# Exploring substitutions in a minibinder against mRNA interferase

The target is mRNA interferase from Brevundimonas.

Target sequence: MVQRGEIWWIKLDPTVGHKIRKTRPCVIVSPDAMNRSGASIIVPLTGGGAHRRFRVPASVQDKPGSAAVDQVRTVDHTRLGRRIGEADPRLLREVLAVLREMFED

Starting binder sequence: QDANYFAAEILLEYILGPDDIDEDDLDFTLKIAIAENKKNKKIVKALKEAEKSFKKGKKIKLSPETLKMAYAFVAREDGDEEALEILKKQ

This is the structural model for those sequences.
């Protein structure tokens, strides 16, 4: 069962002109009611850009990176791979705060 | 077992990715994949082979064993004949 705050390997859409999907660690940000329905909203974790707007510093397996909140998207659970672990509560809180900021008018 | 599938997809992204791959993103992804698969020596060797190859020239050359594993995962996961044909050109 996929839960908010978990970090998963997720198969993202392929780059233009390629058939192979990008597989990236992503944090689950959707509420568990949505997660129970077979789709989740996710934020990818990347290796750089922590200083960019709508990016949050993050660490996975002690490797520093950032949560790319500007790349938030919905994925079907067929794209979920293996669970890596959980985001610490501070990371999840900061990611959710950036999501709220992005959608304020 | 699921780790094997995701290791292969990361390796395939190396082979088939655009020449302007974000180096920090790829390094981050590879190091996480290596840490997750540390008990599988064959997978770790393949991931480190890809990492070393990328750092030398940004063009990835993988061993025949690793390529065969990557072909098997693509054919199984996606059923994508075009992706499989591209991989065979490696």
């Amino acid at each position: 069962m996929v839960q908010r705050g978990e970090i998963w390997w997720i198969k993202l859409d392929p780059t233009v002109g390629h058939k192979i999907r990008k597989t990236r660690p992503c944090v689950i940000v959707s509420p568990d009611a949505m997660n129970r329905s077979g789709a989740s909203i996710i934020v990818p974790l990347t290796g750089g850009g922590a200083h960019r707007r709508f990016r949050v510093p993050a660490s996975v397996q002690d490797k520093p990176g950032s949560a790319a909140v500007d790349q938030v998207r919905t994925v079907d659970h067929t794209r979920l791979g293996r669970r890596i672990g959980e985001a610490d509560p501070r990371l999840l809180r900061e990611v959710l705060a950036v999501l709220r900021e992005m959608f304020e008018d | 077992q699921d780790a094997n599938y995701f290791a292969a997809e990361i390796l395939l992204e190396y082979i088939l990715g655009p020449d302007d791959i974000d180096e920090d993103d790829l390094d981050f992804t590879l190091k996480i994949a290596i840490a997750e698969n540390k008990k599988n020596k064959k997978i770790v060797k393949a991931l480190k082979e890809a990492e070393k190859s990328f750092k030398k020239g940004k063009k990835i050359k993988l061993s025949p064993e690793t390529l065969k594993m990557a072909y098997a995962f693509v054919a199984r996961e996606d059923g994508d004949e075009e992706a499989l044909e591209i991989l065979k050109k490696q």

Every structure and binding effect described here is predicted by computation, not measured.

## Candidate 1: I32F

In the binder's helix 2, I32 rests against target W9, V60 and K63. How does a larger, aromatic side chain fare here?

Result: The calculation strongly disfavors I32F, and the starting design remains the current lead. No reliable bound arrangement emerges, so the new contacts are unknown. The ring may be too bulky for the space.

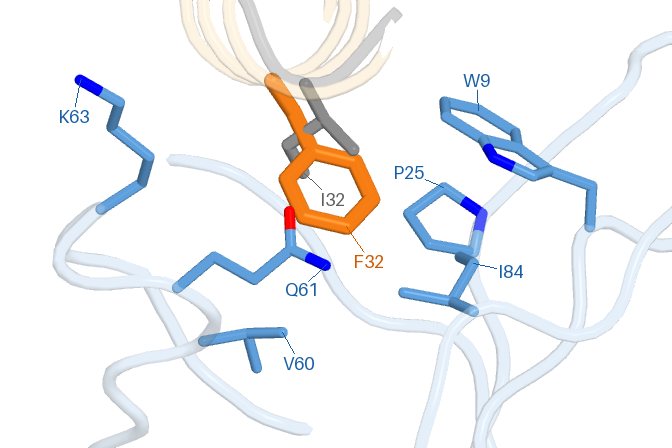
I32F, with the old side chain in gray, the new one in orange, and target residues including W9, V60 and K63 in blue. Dashes in these pictures mark polar contacts in a single prediction; a bond that most other predictions lack is treated as absent in the text.

## Candidate 2: F6M

Binder F6, in helix 1, touches target W9, K11, T23, G81 and R82. What happens when flexible methionine replaces the ring?

Result: The calculation has no clear preference, so F6 stays. Methionine reaches only target W9 and G81, which suggests that a sizeable nonpolar side chain can serve here without being aromatic.

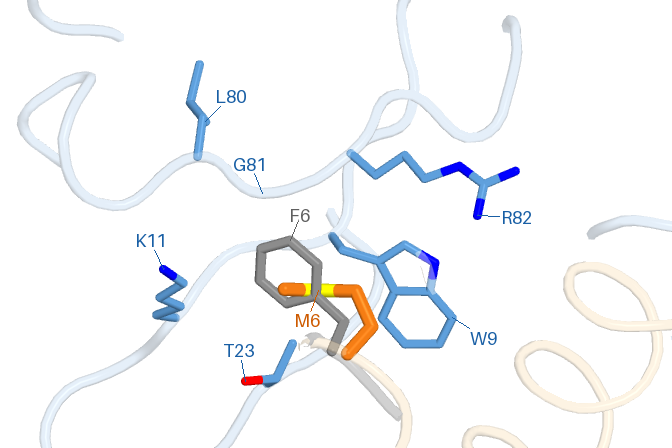
F6M beside target W9, K11, T23, G81 and R82.

## Candidate 3: Q1H, D2S, G17D and I32V

In the binder's loops, Q1 has no stable partner, D2 grazes target R82, and G17 grazes target H18. Binder I32 contacts target W9, V60 and K63. What do these four substitutions do together?

Result: The combination is favored and becomes the current lead. Binder H1 makes a backbone hydrogen bond to target R82, which S2 still only brushes. Binder D17 forms a salt bridge and a backbone hydrogen bond with target K22, while V32 meets target W9, V60 and I84. The added polar contacts or the smaller valine may help, but their effects cannot be separated.

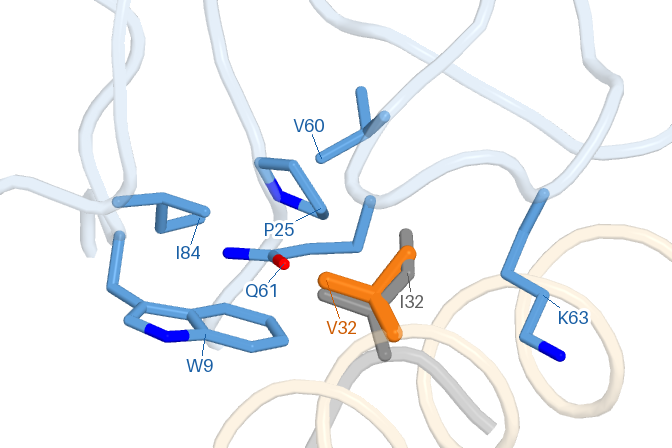
I32V among target W9, V60, K63 and I84.

## Candidate 4: E36Q

In helix 2 of the current lead, E36 hydrogen-bonds to target W9 and forms a salt bridge with target R82. How does its neutral counterpart, glutamine, compare?

Result: E36Q is disfavored. Glutamine keeps the hydrogen bond and lies against target W9, but the salt bridge disappears. Since the shapes are similar, the missing charge is the likely cause.

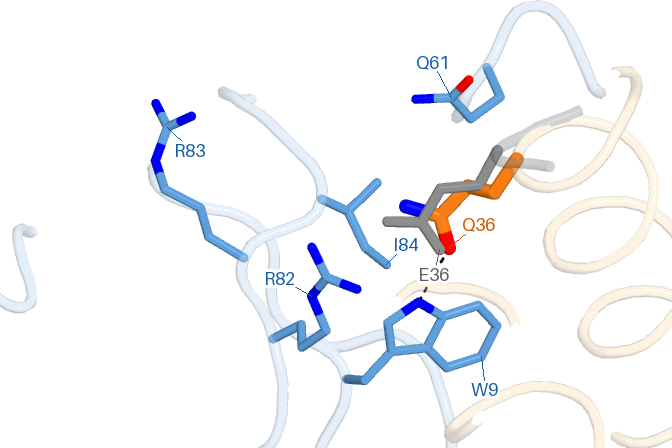
E36Q with target W9, Q61, R82 and I84.

## Candidate 5: F6S

Binder F6 now lies against target G81 and R82. What follows from putting a small, polar serine there?

Result: The calculation disfavors it. Serine touches target W9 instead, and binder H1 and A3 lose their contacts with target R82. Given that methionine is tolerated in the starting design, nonpolar bulk probably helps seat this end of the helix.

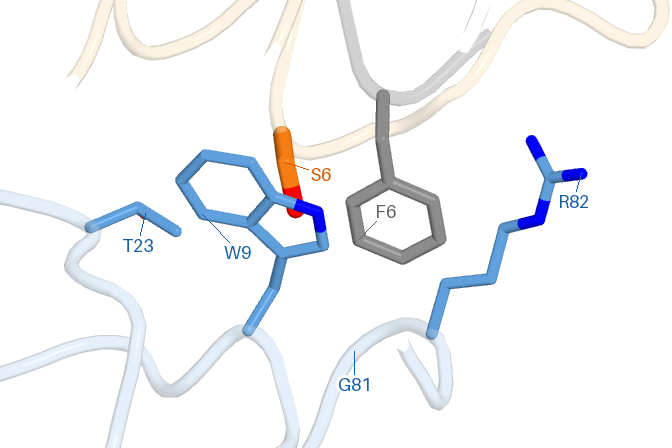
F6S near target W9, T23, G81 and R82.

## Candidate 6: I10V

Binder I10, in helix 1, sits against target W9 and T23. Does shortening it by one carbon matter?

Result: The prediction is essentially unchanged, and I10 is retained. Valine touches the same target residues, so the extra carbon appears dispensable.

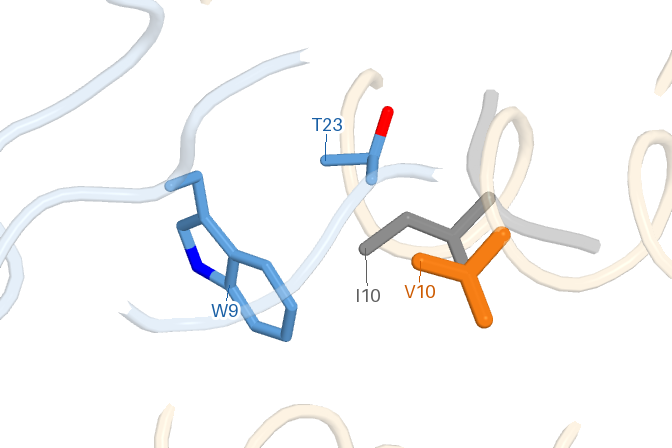
I10V against target W9 and T23.

## Candidate 7: F28N

From the binder's helix 2, F28 nestles among target P25, L45, T46, G47, V60, K63, P64 and G65. How does asparagine suit these surroundings?

Result: F28N is heavily disfavored, and the binder can no longer be placed with confidence. A small polar amide probably cannot replace the ring's broad contact with this largely nonpolar patch.

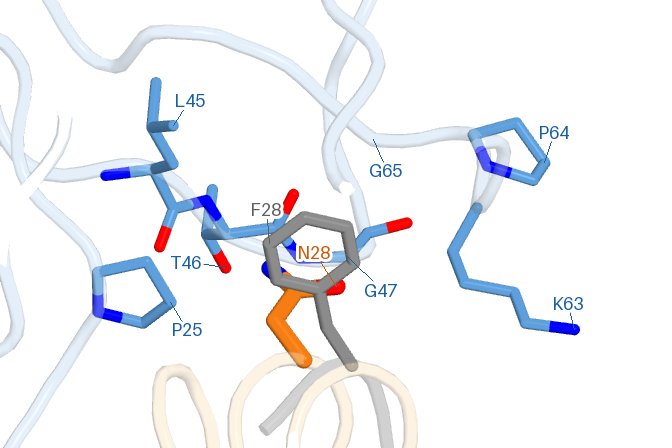
F28N laid onto the earlier design's pose, with target residues including L45, T46 and P64.

## Candidate 8: K31R

Binder K31, also in helix 2, leans on target K63. What does arginine, with the same charge and more hydrogen-bond donors, change?

Result: It is neither favored nor disfavored, so K31 stays. Arginine keeps the contact and adds a hydrogen bond to the backbone of target P64. Such a bond may gain little if it merely replaces one to water.

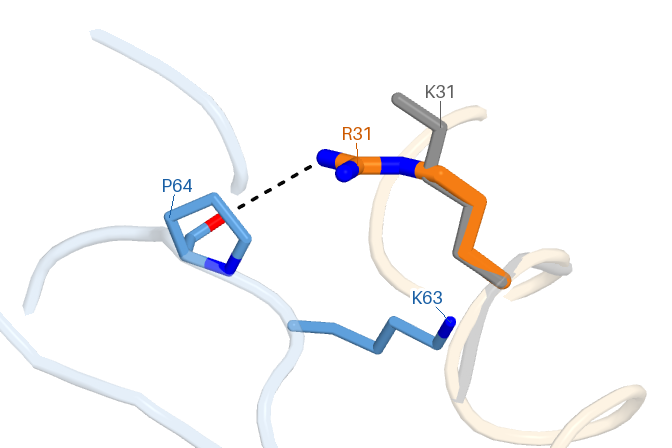
K31R beside target K63 and P64.

## Candidate 9: I10F

Binder I10 contacts target W9 and T23 through a branched aliphatic side chain. What if an aromatic ring takes its place?

Result: The substitution is disfavored by the calculation. Phenylalanine loses target W9 and only skims T23. With isoleucine and valine both accepted, the site seems to suit a compact side chain.

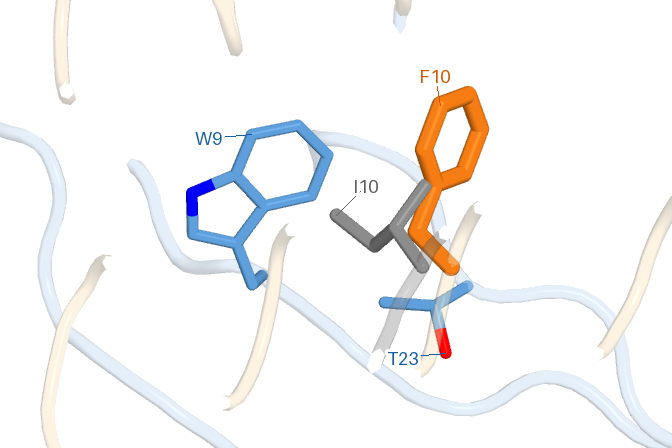
I10F with target W9 and T23.

## Candidate 10: F6I, D17N, F28I and E36Y

Binder F6 touches target G81 and R82, and binder D17 pairs with target K22. Binder F28 covers the target patch around L45 and P64, while E36 bonds to target W9 and R82. How does replacing all four turn out?

Result: The calculation strongly disfavors the set. Binder I6 touches target W9 and R82, and N17 hydrogen-bonds to target H18. Binder I28 reaches only target T46 and G47, while Y36 rests on target W9 and I84 with no salt bridge. The losses at 28 and 36 are plausible causes, given the earlier single substitutions, but neither is isolated here.

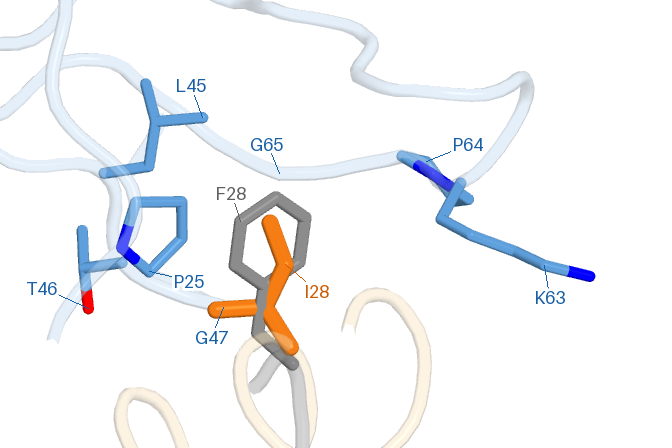
F28I amid target L45, T46, G47 and P64.

## Candidate 11: E9D, I21L, D25Y and A33I

Binder E9, in helix 1, forms a salt bridge with target K11, while loop residue I21 has no lasting partner. In the binder's helix 2, D25 pairs with target R24 and hydrogen-bonds to target T46, and A33 touches target W9. What is the net effect of changing them?

Result: This candidate is disfavored. Binder D9 loses steady contact, L21 reaches target K22 and R24, and I33 stays on target W9. Binder Y25 spreads over target R24, P44, L45, T46 and Q71. The salt bridges from binder positions 9, 25 and 36 vanish, which may outweigh the added packing.

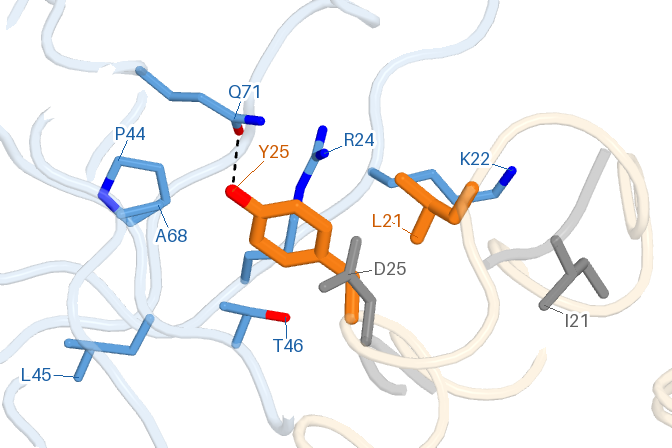
D25Y and I21L with target K22, R24, T46 and Q71.

## Candidate 12: F28P

The ring of binder F28 spans the target surface from L45 and T46 to P64 and G65. How does proline's ring compare?

Result: Proline is disfavored by a wide margin, and no dependable complex is predicted. It probably both removes the aromatic packing and disturbs helix 2, since it lacks a backbone amide hydrogen.

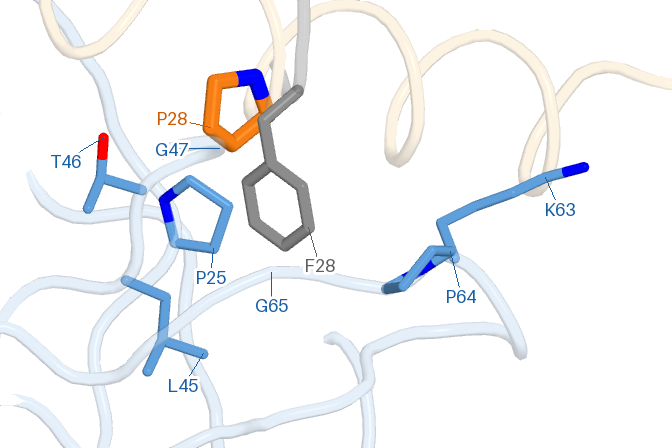
F28P laid onto the earlier design's pose, near target L45, T46, P64 and G65.

## Candidate 13: I21K

Binder I21 lies in a loop and makes no persistent target contact. Does a positive charge there make a difference?

Result: The calculation disfavors I21K. Lysine finds no steady partner either. Elsewhere, binder E9 and E13 gain contacts with target T23 and K22, while binder H1, A3 and F6 lose contacts around target G81 and R82. These shifts do not clearly explain the outcome.

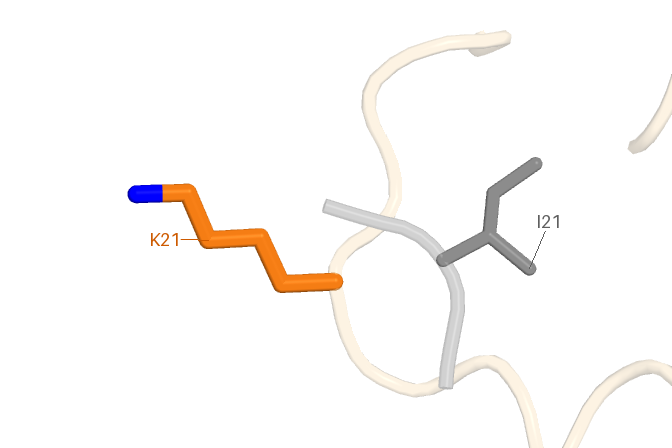
I21K, with the old binder laid onto the new pose and no target residue close enough to draw.

## Candidate 14: D17Q

Binder D17 engages target K22 through a salt bridge and a backbone hydrogen bond. What happens with longer, uncharged glutamine?

Result: The two designs come out about level, and D17 stays. Glutamine lies against target I20, and binder D19 picks up a backbone hydrogen bond to target K22. The loop seems able to compensate for the lost charge pair.

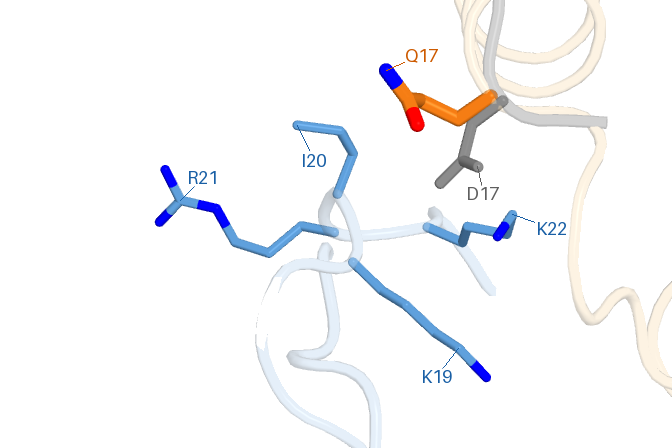
D17Q alongside target K19, I20, R21 and K22.

## Candidate 15: D25L

Binder D25 lies against target R24, forms a salt bridge with it, and hydrogen-bonds to target T46. How does nonpolar leucine do here?

Result: D25L is strongly disfavored. Leucine still touches both residues but makes neither polar interaction, which suggests that the carboxylate matters more than simply filling the space.

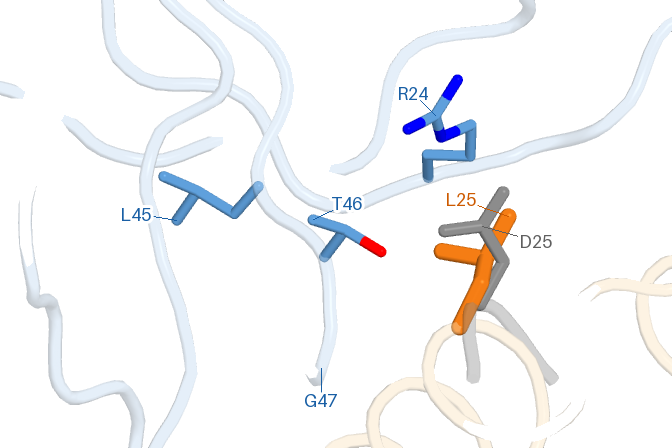
D25L with target R24, L45, T46 and G47.

## Candidate 16: A3L, F6Q, D24S and F28M

In the binder's helix 1, A3 touches target R82, and F6 touches target G81 and R82. In helix 2, D24 meets target G47 and G48, and F28 covers the patch around target L45 and P64. Where do these substitutions lead?

Result: Together they are sharply disfavored. Binder L3 keeps target R82, Q6 moves to target W9, and S24 hydrogen-bonds to target T46 and G47. Binder M28 retains only target L45, T46 and G65. The new bonds may not offset reduced packing at 28, though no single substitution can be blamed.

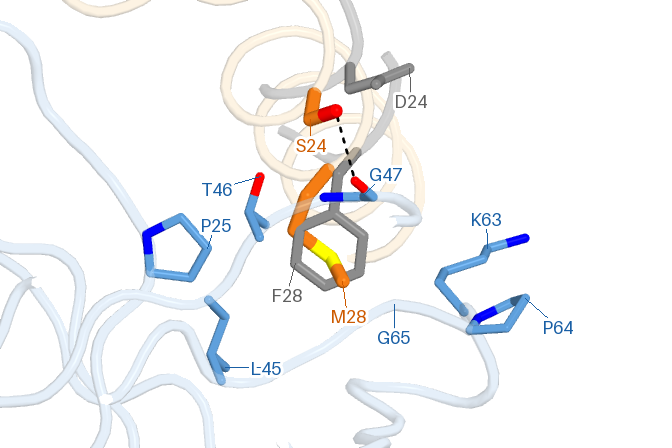
F28M and D24S near target L45, T46, G47 and G65.

## Candidate 17: L12T

Binder L12, in helix 1, touches target I20 in the starting design but has no stable partner in the current lead. What does smaller, more polar threonine do?

Result: The calculation strongly favors L12T, making this the current lead. Threonine has no steady target contact either. Binder E9 gains a hydrogen bond to target T23 and E13 meets target K22, while binder H1, A3 and F6 lose contacts around target G81 and R82. Helix 1 may settle differently, but the disfavored I21K shows the same shifts, so the contacts do not explain the gain.

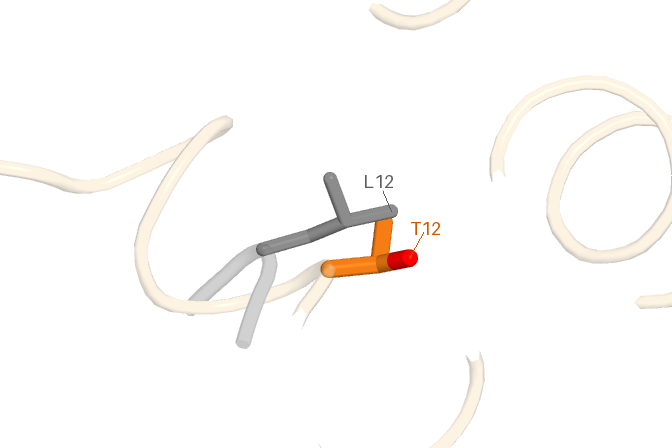
L12T, with the old binder laid onto the new pose and no target residue near enough to draw.

## What this target wants from a binder

The best design overall carries Q1H, D2S, L12T, G17D and I32V. It is strongly favored over the start, and its interface is predicted with confidence.

Final binder sequence: HSANYFAAEILTEYILDPDDIDEDDLDFTLKVAIAENKKNKKIVKALKEAEKSFKKGKKIKLSPETLKMAYAFVAREDGDEEALEILKKQ

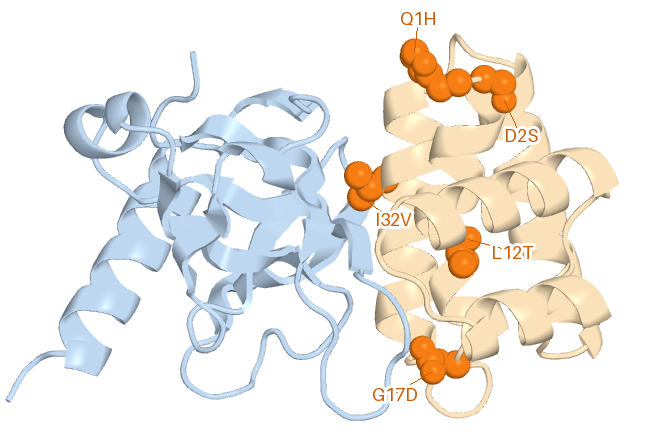
The final complex, with the target pale blue, the binder pale orange, and side chains that differ from the start as orange spheres.

The predictions favor a nonpolar core with closely fitted shapes. Binder position 28 calls for phenylalanine against the target patch around L45, V60 and P64, as every candidate replacing it is strongly disfavored. Around target W9, the preference is for compact isoleucine or valine at binder positions 10 and 32, and a larger nonpolar residue, phenylalanine or methionine, at 6.

Beside this core, the predictions favor acidic side chains, with binder D25 facing target R24 and binder E36 facing target R82. They also favor threonine at binder position 12, despite its lack of steady target contact. Binder positions 17 and 31 tolerate glutamine and arginine, respectively.

For predicted binding, the binder changes to avoid are phenylalanine at 10 or 32, serine at 6, lysine at 21, loss of the ring at 28, and loss of the negative charge at 25 or 36.